# Antibody substitutions at the surface of an ArsR family regulator

The surface this antibody Fv covers is a largely helical patch on an ArsR family transcriptional regulator from Gammaproteobacteria. Acidic side chains face the heavy chain (HC), arginines face the light chain (LC), and a short loop containing a proline lies between them.

Target sequence: MMSPTEFFKTLSDATRLRCLFLLSQCKSLCVCDFMEILDAPQSRISRHFKYLRDAGLVTDERKDQWVHYRINPELAPQWRDMLKQNMNHIRGQQPFVDDLARLKVYLERGCC

Starting Fv: VH: QVQLQESGPGLVKPSETLSLTCTVSGFSVSNYYLHWVRQAPGKGLEWLGVILVSGRTKYNTPFTSRLTISVDTSKNQFSLKLSSVTAADTAVYYCARETSEGLLHWGQGTLVTVSS VL: EIVLTQSPDFQSVTPKEKVTITCRASQSVEEFLHWYQQKPDQSPKLLIKHADDLISGIPSRFSGSGSGTDFTLTINSLEAEDAATYYCQQDEERPFTFGQGTKLEIK

Here is the predicted structure of the unmutated complex.
Amino acid sequence: MMSPTEFFKTLSDATRLRCLFLLSQCKSLCVCDFMEILDAPQSRISRHFKYLRDAGLVTDERKDQWVHYRINPELAPQWRDMLKQNMNHIRGQQPFVDDLARLKVYLERGCC
Amino acid sequence: QVQLQESGPGLVKPSETLSLTCTVSGFSVSNYYLHWVRQAPGKGLEWLGVILVSGRTKYNTPFTSRLTISVDTSKNQFSLKLSSVTAADTAVYYCARETSEGLLHWGQGTLVTVSS
Amino acid sequence: EIVLTQSPDFQSVTPKEKVTITCRASQSVEEFLHWYQQKPDQSPKLLIKHADDLISGIPSRFSGSGSGTDFTLTINSLEAEDAATYYCQQDEERPFTFGQGTKLEIK
Repeated sequence: MMSPTEFFKTLSDATRLRCLFLLSQCKSLCVCDFMEILDAPQSRISRHFKYLRDAGLVTDERKDQWVHYRINPELAPQWRDMLKQNMNHIRGQQPFVDDLARLKVYLERGCC
Repeated sequence: QVQLQESGPGLVKPSETLSLTCTVSGFSVSNYYLHWVRQAPGKGLEWLGVILVSGRTKYNTPFTSRLTISVDTSKNQFSLKLSSVTAADTAVYYCARETSEGLLHWGQGTLVTVSS
Repeated sequence: EIVLTQSPDFQSVTPKEKVTITCRASQSVEEFLHWYQQKPDQSPKLLIKHADDLISGIPSRFSGSGSGTDFTLTINSLEAEDAATYYCQQDEERPFTFGQGTKLEIK
């Protein structure tokens, strides 16, 4: 079971929080989607996803020639519920309002 | 195997436009962030800019008015144009591919001399 | 922009000895600091990513440490082939910036 301290330390980074928020709005996204929406280098995005994966918050998923990320479908219910409530609380705040708007424009599609 | 190769004129006159092409193999230019970096003789490395998968570009501040990076997907190439050159633009120019590990793959570099 | 200052600018070193090169950032780059080796007439070669993570194929005598503003590259037992110029580089934010370089020569 993930410790509460590790859970909150993992979420306390602005980039990781934005990545998790975007994943809460879509079933999965590729690393390039995060790079474009967050305007960040690939090495930085990939490093943050290593932390998210090591904490058990995300998994990678092979959809085509691209590696995609998703919130871990096997995340324990208490952590999943906590994450969902947190994302609901912040969705009306910046930068998450702008991130969501960019996601919709960038992909020209609904989230999965 | 991933390879990048710079090409273009080795000599450019002051006030003219420096134009270089990076030809790549082992990957598609449309799928990666692609960079130009230069190095004046005997000096350090200077990042010039990047072209994103979307086609957007980001340039280092001193070059925003003079630098254009573009992609030709049909030739699997990307290019650099630097206008209004001076002797200060004499350098070895490198193209590089961004990966999850950073700027991992580099061309061999090509020297461009700006001289009358 | 973020300025990276390396120390020393130049070092003449005896083979088999330990070499330490430092890089100081003008503001925190967290762990988003990388080290490159450049030999004469060659392109830069990435050695270490994210401050301390050795790139595959790079000899284990190379190591890195640090976070925030202060970083160190260490060569634990210098070999003749390690004579080169070493650069730190940050990608915490754009524009990417490099340190001024540290040239190592063999005594």

The structures and binding outcomes here are all computer predictions, with nothing measured. Numbering runs sequentially along each chain. Binder residues carry HC or LC, and unlabelled residues belong to the target. Each design is compared with the parent, meaning the best design so far.

## Design 1

HC L to I at position 52 is paired with LC E to I at position 31. The leucine grazes E36, while the glutamate salt-bridges R47, hydrogen-bonds to Y51 and packs against both.

The pair is predicted to be severely damaging. HC I52 packs against E36 and LC E92 gains a salt bridge to R44, but LC I31 keeps only its packing with R47. Losing the glutamate's polar bonds is a plausible cause, though neither substitution is tested alone.

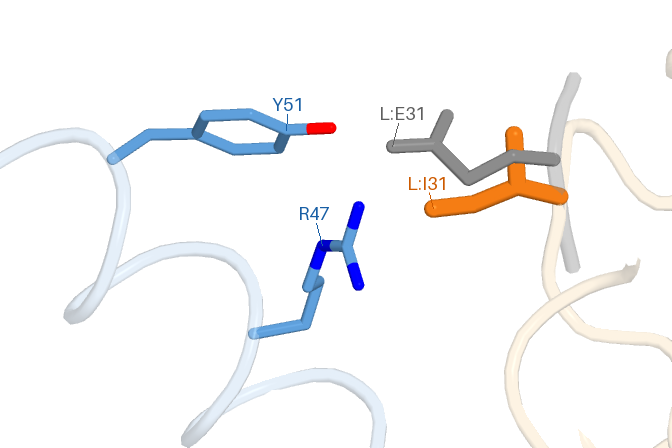
LC E to I at position 31 beside R47 and Y51, with the old side chain gray, the new one orange and target residues blue. Here and below, any dashes link polar atoms that lie close in one sampled model; only those that persist from model to model count as bonds in the text.

## Design 2

HC Y to R at position 33 replaces a tyrosine that rests on M35 and hydrogen-bonds to E36.

This is predicted to be very damaging. The arginine cannot be placed reliably, so contacts offer no explanation. Having an acid nearby seems insufficient reason to put a positive charge here.

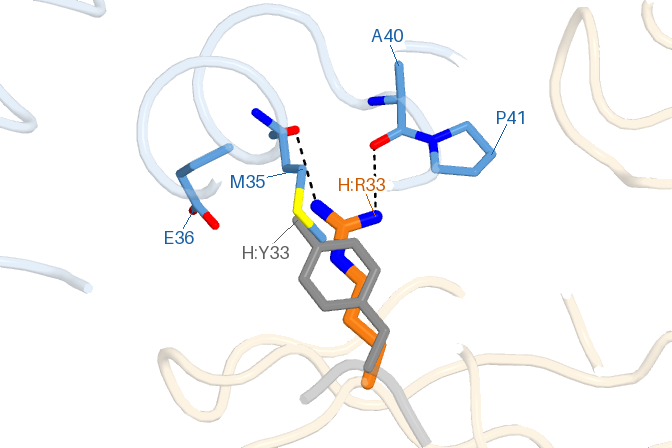
HC Y to R at position 33, with M35, E36, A40 and P41.

## Design 3

The LC takes E to L at position 92 and R to Y at position 94. The glutamate's backbone hydrogen-bonds to R44, and the arginine salt-bridges D39.

Together they are predicted to be advantageous, and both carry forward. LC L92 keeps the backbone bond and adds packing against R44, while LC Y94 lies against P41. These nonpolar contacts may outweigh the lost salt bridge and some lost packing at Q42 and S43.

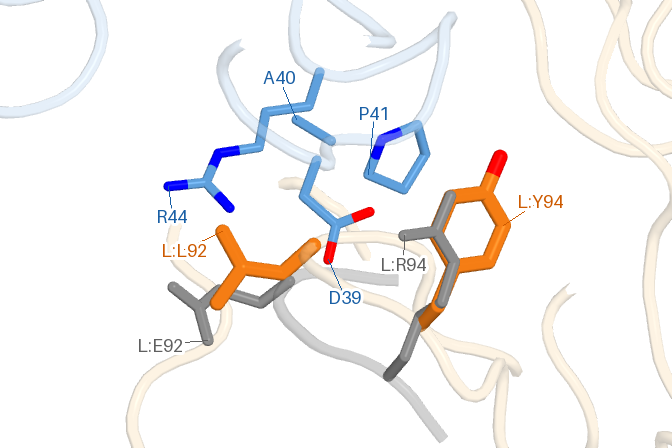
LC R to Y at position 94 and E to L at position 92, with D39, A40, P41 and R44.

## Design 4

HC E to R at position 98 joins LC L to F at position 92 and LC Y to F at position 94. The glutamate packs against Q42 and hydrogen-bonds to its backbone, the leucine contacts R44, and the tyrosine covers P41.

The prediction is strongly damaging, with no dependable arrangement for the new residues. The charge reversal is a reasonable suspect, but its effect is not isolated.

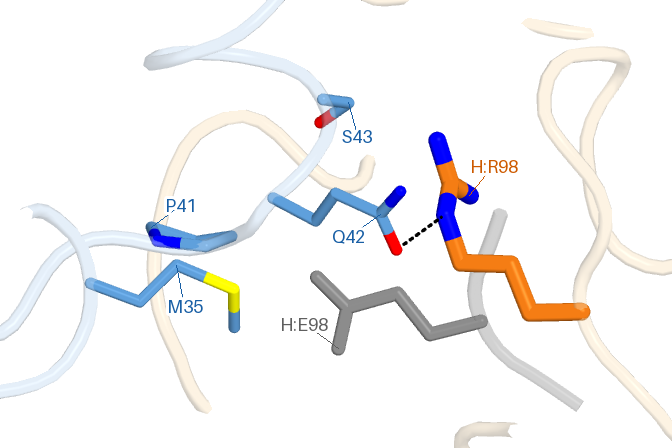
HC E to R at position 98, with M35, P41, Q42 and S43.

## Design 5

HC T to D at position 99 and HC S to P at position 100 alter residues that skim Q42 and S43. LC L to E at position 92 removes the leucine lying against R44.

The set is predicted to be damaging. HC D99 stays peripheral, HC P100 packs against Q42, and LC E92 trades packing for a salt bridge to R44. That trade may be unfavorable, or proline may strain the HC loop.

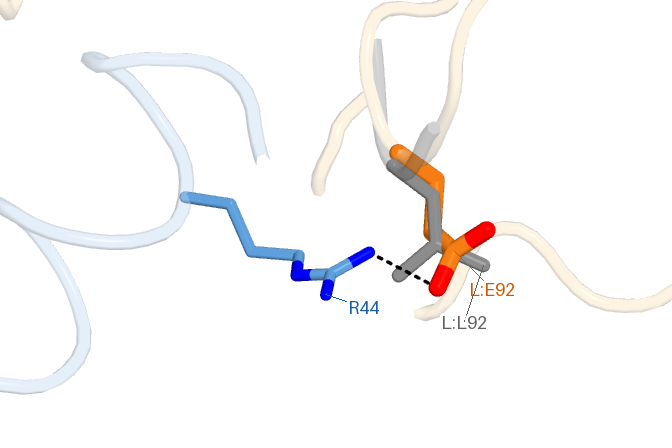
LC L to E at position 92, with R44.

## Design 6

This design combines HC Y to R at position 33, HC S to Y at position 100 and LC D to E at position 53. In the parent, the tyrosine contacts M35, the serine brushes Q42, S43 and S46, and the aspartate salt-bridges R47.

The combination is predicted to be highly damaging, and its geometry is uncertain. HC R33 may contribute, given its result in design 2.

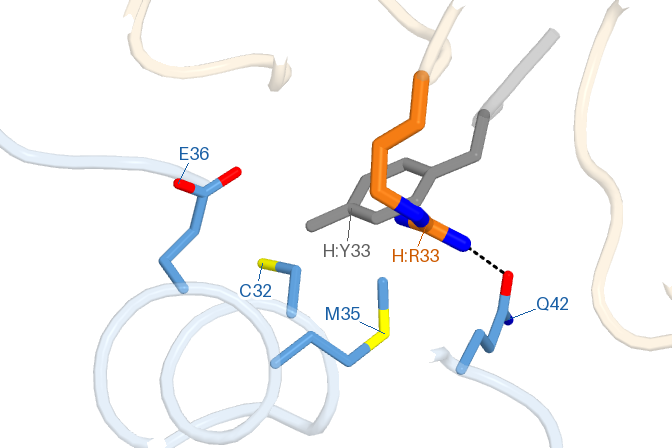
HC Y to R at position 33, with C32, M35, E36 and Q42.

## Design 7

HC S to T at position 100 accompanies LC L to N at position 92 and LC F to V at position 96. The serine makes only glancing contact, whereas the leucine packs against R44 and the phenylalanine against P41.

These are predicted to be severely damaging. HC T100 gains packing with Q42 and S46, but LC N92 retains only the backbone bond and LC V96 has no lasting contact. Reduced cover over P41 and R44 probably costs more than the threonine adds.

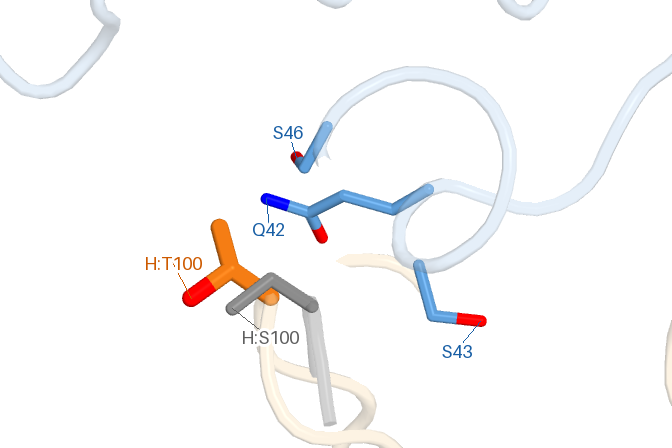
HC S to T at position 100, with Q42, S43 and S46.

## Design 8

HC L to K at position 52 changes a residue that scarcely reaches E36.

Predicted to be advantageous, this substitution enters the parent. HC K52 salt-bridges D39, while HC S100 gains packing with Q42 and LC Y94 with A40. The long, positive side chain likely helps by engaging the acid that LC R94 paired with earlier.

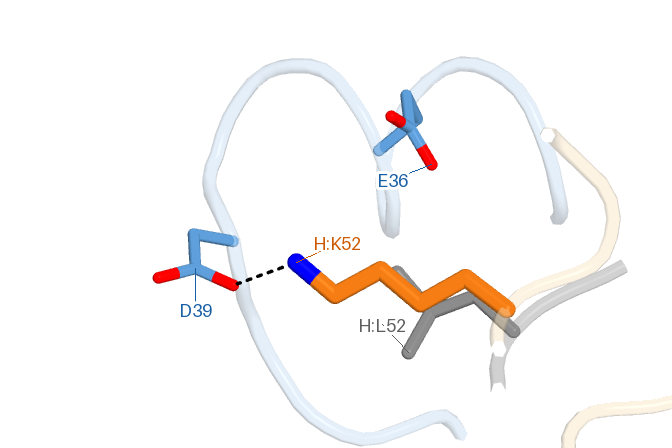
HC L to K at position 52, with E36 and D39.

## Design 9

LC F to W at position 32 enlarges a ring that sits against R44, R47 and H48.

Tryptophan is predicted to be very damaging. It keeps those contacts, but LC Y94 shifts from A40 and P41 to D39, and HC E98 loses its packing with Q42. The extra bulk may disturb the fit across the interface.

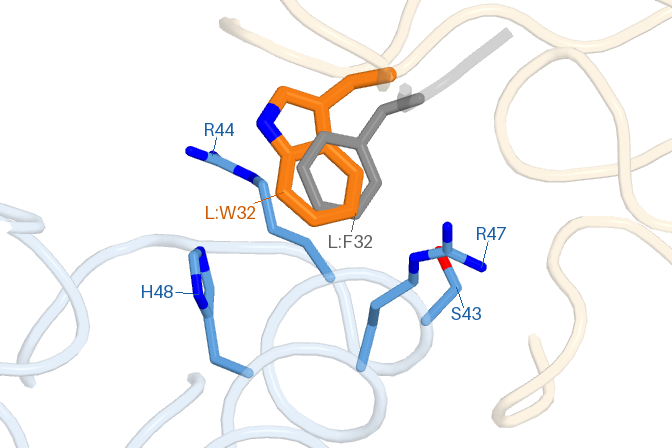
LC F to W at position 32, with S43, R44, R47 and H48.

## Design 10

The HC receives R to K at position 56, E to A at position 101 and L to P at position 104. The arginine salt-bridges E36, the glutamate grazes S43, and the leucine has no persistent target contact.

The trio is predicted to be advantageous and carries forward. HC K56 keeps the E36 bridge despite sitting near the positive R109, and neither HC A101 nor HC P104 steadily touches the target. Elsewhere, LC E30 hydrogen-bonds to H48, and LC F32 and LC H50 gain contacts with S43, while some packing at P41 and Q42 disappears. A reshaped HC loop might let the LC settle better, but no single substitution can be credited.

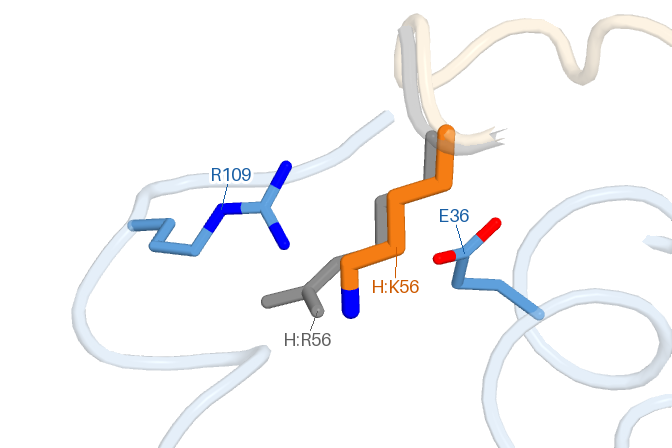
HC R to K at position 56, with E36 and R109.

## Design 11

The LC substitutions are E to A at position 31, L to D at position 92 and Y to L at position 94. The glutamate engages R47 and Y51, the leucine R44, and the tyrosine A40 and P41.

Their joint effect is predicted to be strongly damaging, and no reliable placement emerges. Alanine cannot make the glutamate's polar bonds, which may be part of the cost.

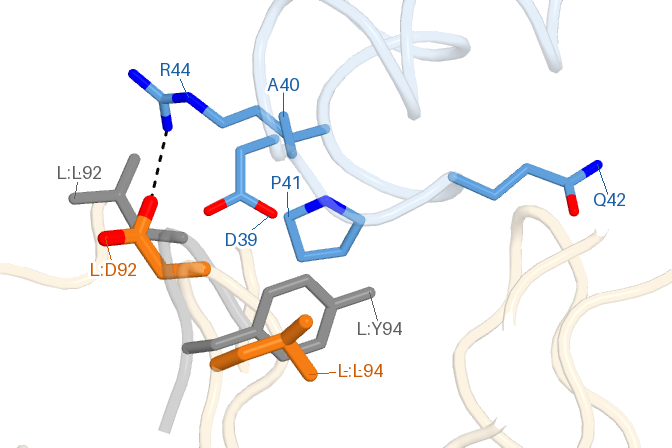
LC L to D at position 92 and Y to L at position 94, with D39, A40, P41, Q42 and R44.

## Design 12

HC Y to L at position 33 removes the ring on M35 and the hydroxyl bonded to E36.

Leucine is predicted to be tolerated, with essentially no change, so the parent stays. HC L33 packs against M35 and W66, and HC V53 also reaches W66. Added hydrophobic contact may offset the missing hydrogen bond.

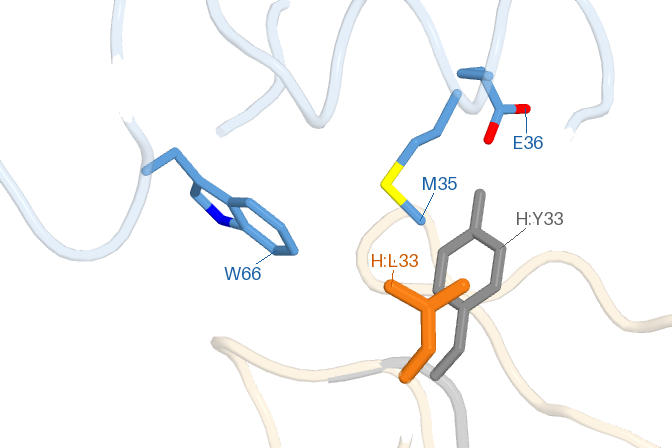
HC Y to L at position 33, with M35, E36 and W66.

## Design 13

HC S to E at position 54 comes with LC D to T at position 91 and LC Y to W at position 94. The serine hydrogen-bonds to E36 and the aspartate to S43, while the tyrosine covers A40 and P41.

This design is predicted to be highly damaging. LC T91 still bonds to S43 and LC W94 spans D39 to P41, but HC E54 has no steady partner. The HC K52 bridge to D39 and the LC H50 bond to S43 also vanish, suggesting that added packing cannot replace the polar network.

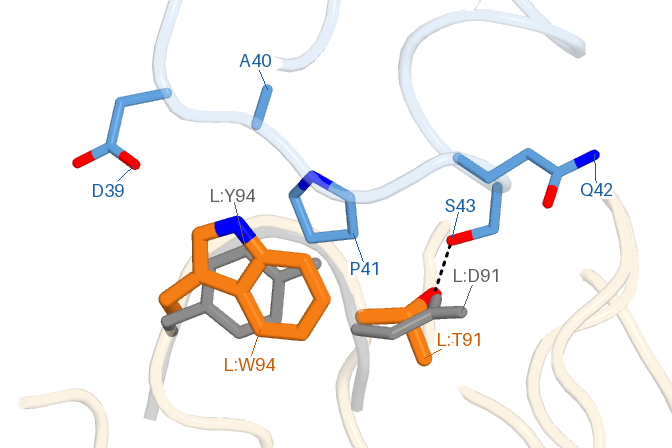
LC Y to W at position 94 and D to T at position 91, with D39, A40, P41, Q42 and S43.

## Design 14

HC K to Y at position 52 replaces a salt-bridge partner of D39. LC F to H at position 32 changes the ring against S43, R44, R47 and H48.

The predicted effect is severely damaging. HC Y52 hydrogen-bonds to D39, and HC K56 switches from E36 to D39. LC H32 bonds to S43 and packs against both arginines but loses H48. Either altered charge pairing or the more polar ring could be responsible.

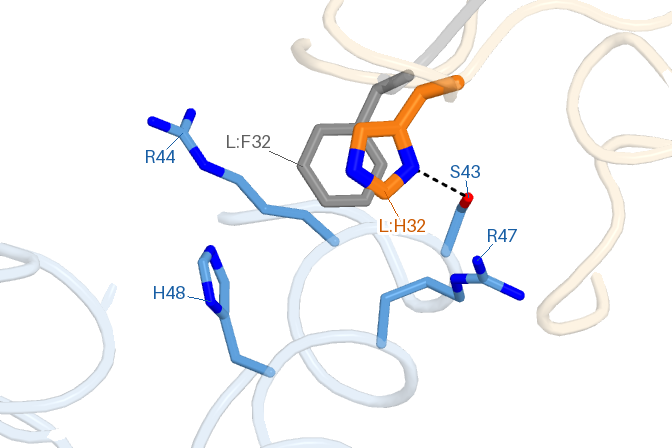
LC F to H at position 32, with S43, R44, R47 and H48.

## Design 15

LC L to F at position 92 swaps a residue that holds R44 through packing and a backbone hydrogen bond.

The swap is predicted to be tolerated, about level with the parent, and is not kept. Both contacts persist, so either hydrophobic side chain appears to suit the arginine's long stem.

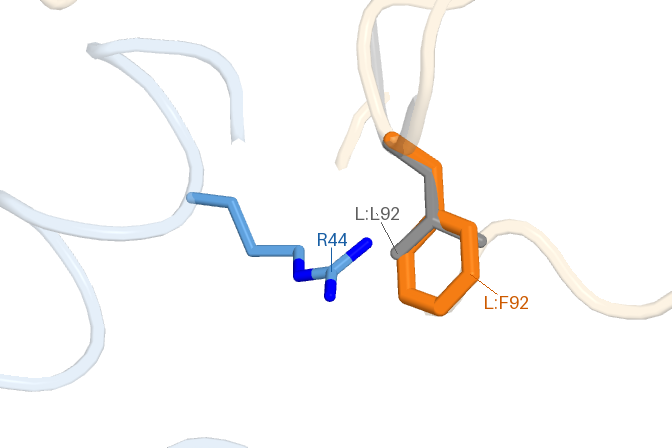
LC L to F at position 92, with R44.

## Design 16

LC F to L at position 32 shrinks the side chain touching S43, R44, R47 and H48.

This is predicted to be tolerated without clear gain, leaving the parent unchanged. LC L32 keeps all those contacts except H48, which suggests that nonpolar packing matters more here than aromaticity.

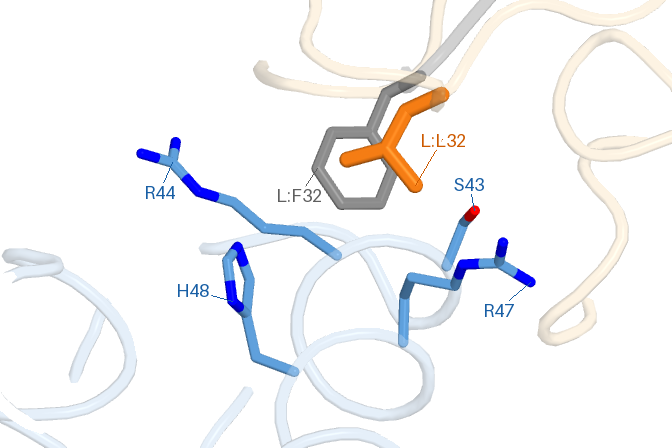
LC F to L at position 32, with S43, R44, R47 and H48.

## Design 17

HC Y to R at position 33 is combined with LC E to D at position 31. The tyrosine contacts M35 and E36, and the glutamate R47 and Y51.

The pair is predicted to be damaging. HC R33 packs against M35, salt-bridges E36 and bonds to the M35 and A40 backbones. LC D31 keeps its polar bonds but loses packing with Y51, while LC H50 loses its R47 hydrogen bond and LC Y94 its A40 contact. Those losses, or the cost of burying arginine, may outweigh the new bonds.

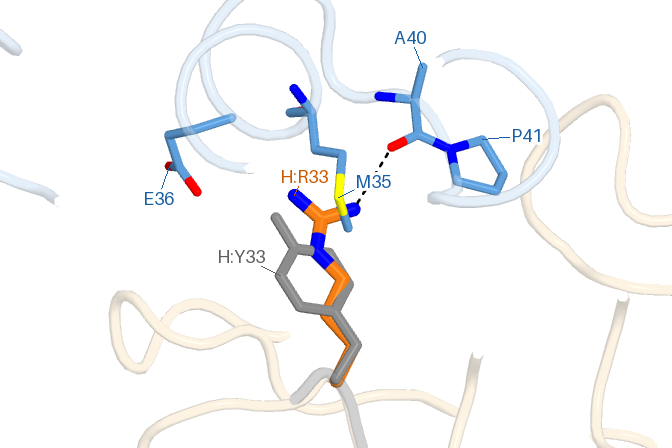
HC Y to R at position 33, with M35, E36, A40 and P41.

## Design 18

HC S to D at position 54 replaces a hydroxyl that hydrogen-bonds to E36.

Aspartate is predicted to be tolerated, with little difference, and the parent is retained. HC D54 puts a negative charge near E36, but HC K52 gains a salt bridge to that same acid, possibly compensating.

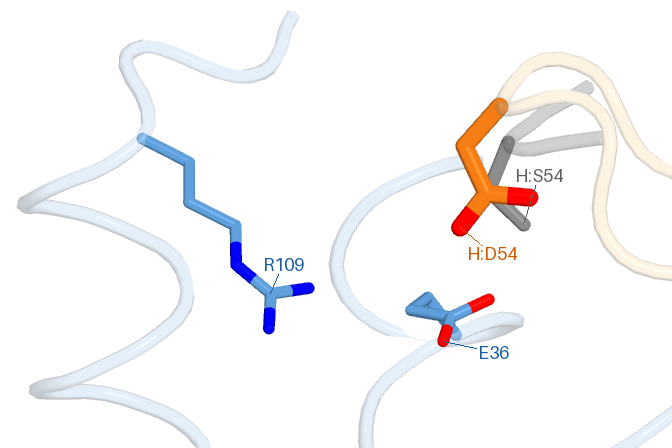
HC S to D at position 54, with E36 and R109.

## The resulting Fv and what the target wants

Design 10 is the best overall and is predicted to bind far better than the start. It carries HC K52, K56, A101 and P104, together with LC L92 and Y94.

Final Fv: VH: QVQLQESGPGLVKPSETLSLTCTVSGFSVSNYYLHWVRQAPGKGLEWLGVIKVSGKTKYNTPFTSRLTISVDTSKNQFSLKLSSVTAADTAVYYCARETSAGLPHWGQGTLVTVSS VL: EIVLTQSPDFQSVTPKEKVTITCRASQSVEEFLHWYQQKPDQSPKLLIKHADDLISGIPSRFSGSGSGTDFTLTINSLEAEDAATYYCQQDLEYPFTFGQGTKLEIK

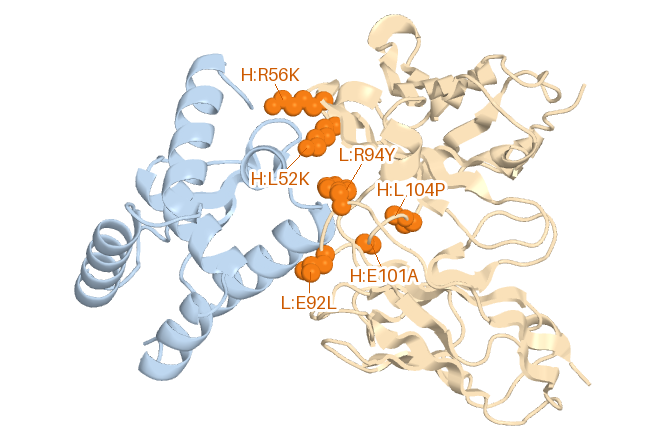
The whole final complex, with the target pale blue, the binder pale orange and side chains that differ from the start as orange spheres.

On the acidic side, the predictions favor positive residues at HC 52, 56 and 58 facing E36 and D39, with tyrosine or leucine at HC 33 over M35. In the middle, they favor the rings of LC Y94 and LC F96 against P41, supported by hydrogen bonds from HC E98 to the Q42 backbone and from LC D91 to S43.

On the basic side, they favor glutamate at LC 31 for R47 and Y51, but leucine or phenylalanine at LC 32 and LC 92 for packing against R44. They argue against tryptophan at LC 32 and arginine at HC 33 and, less directly, against combinations that strip the polar bonds from LC 31 or the packing around P41 and R44.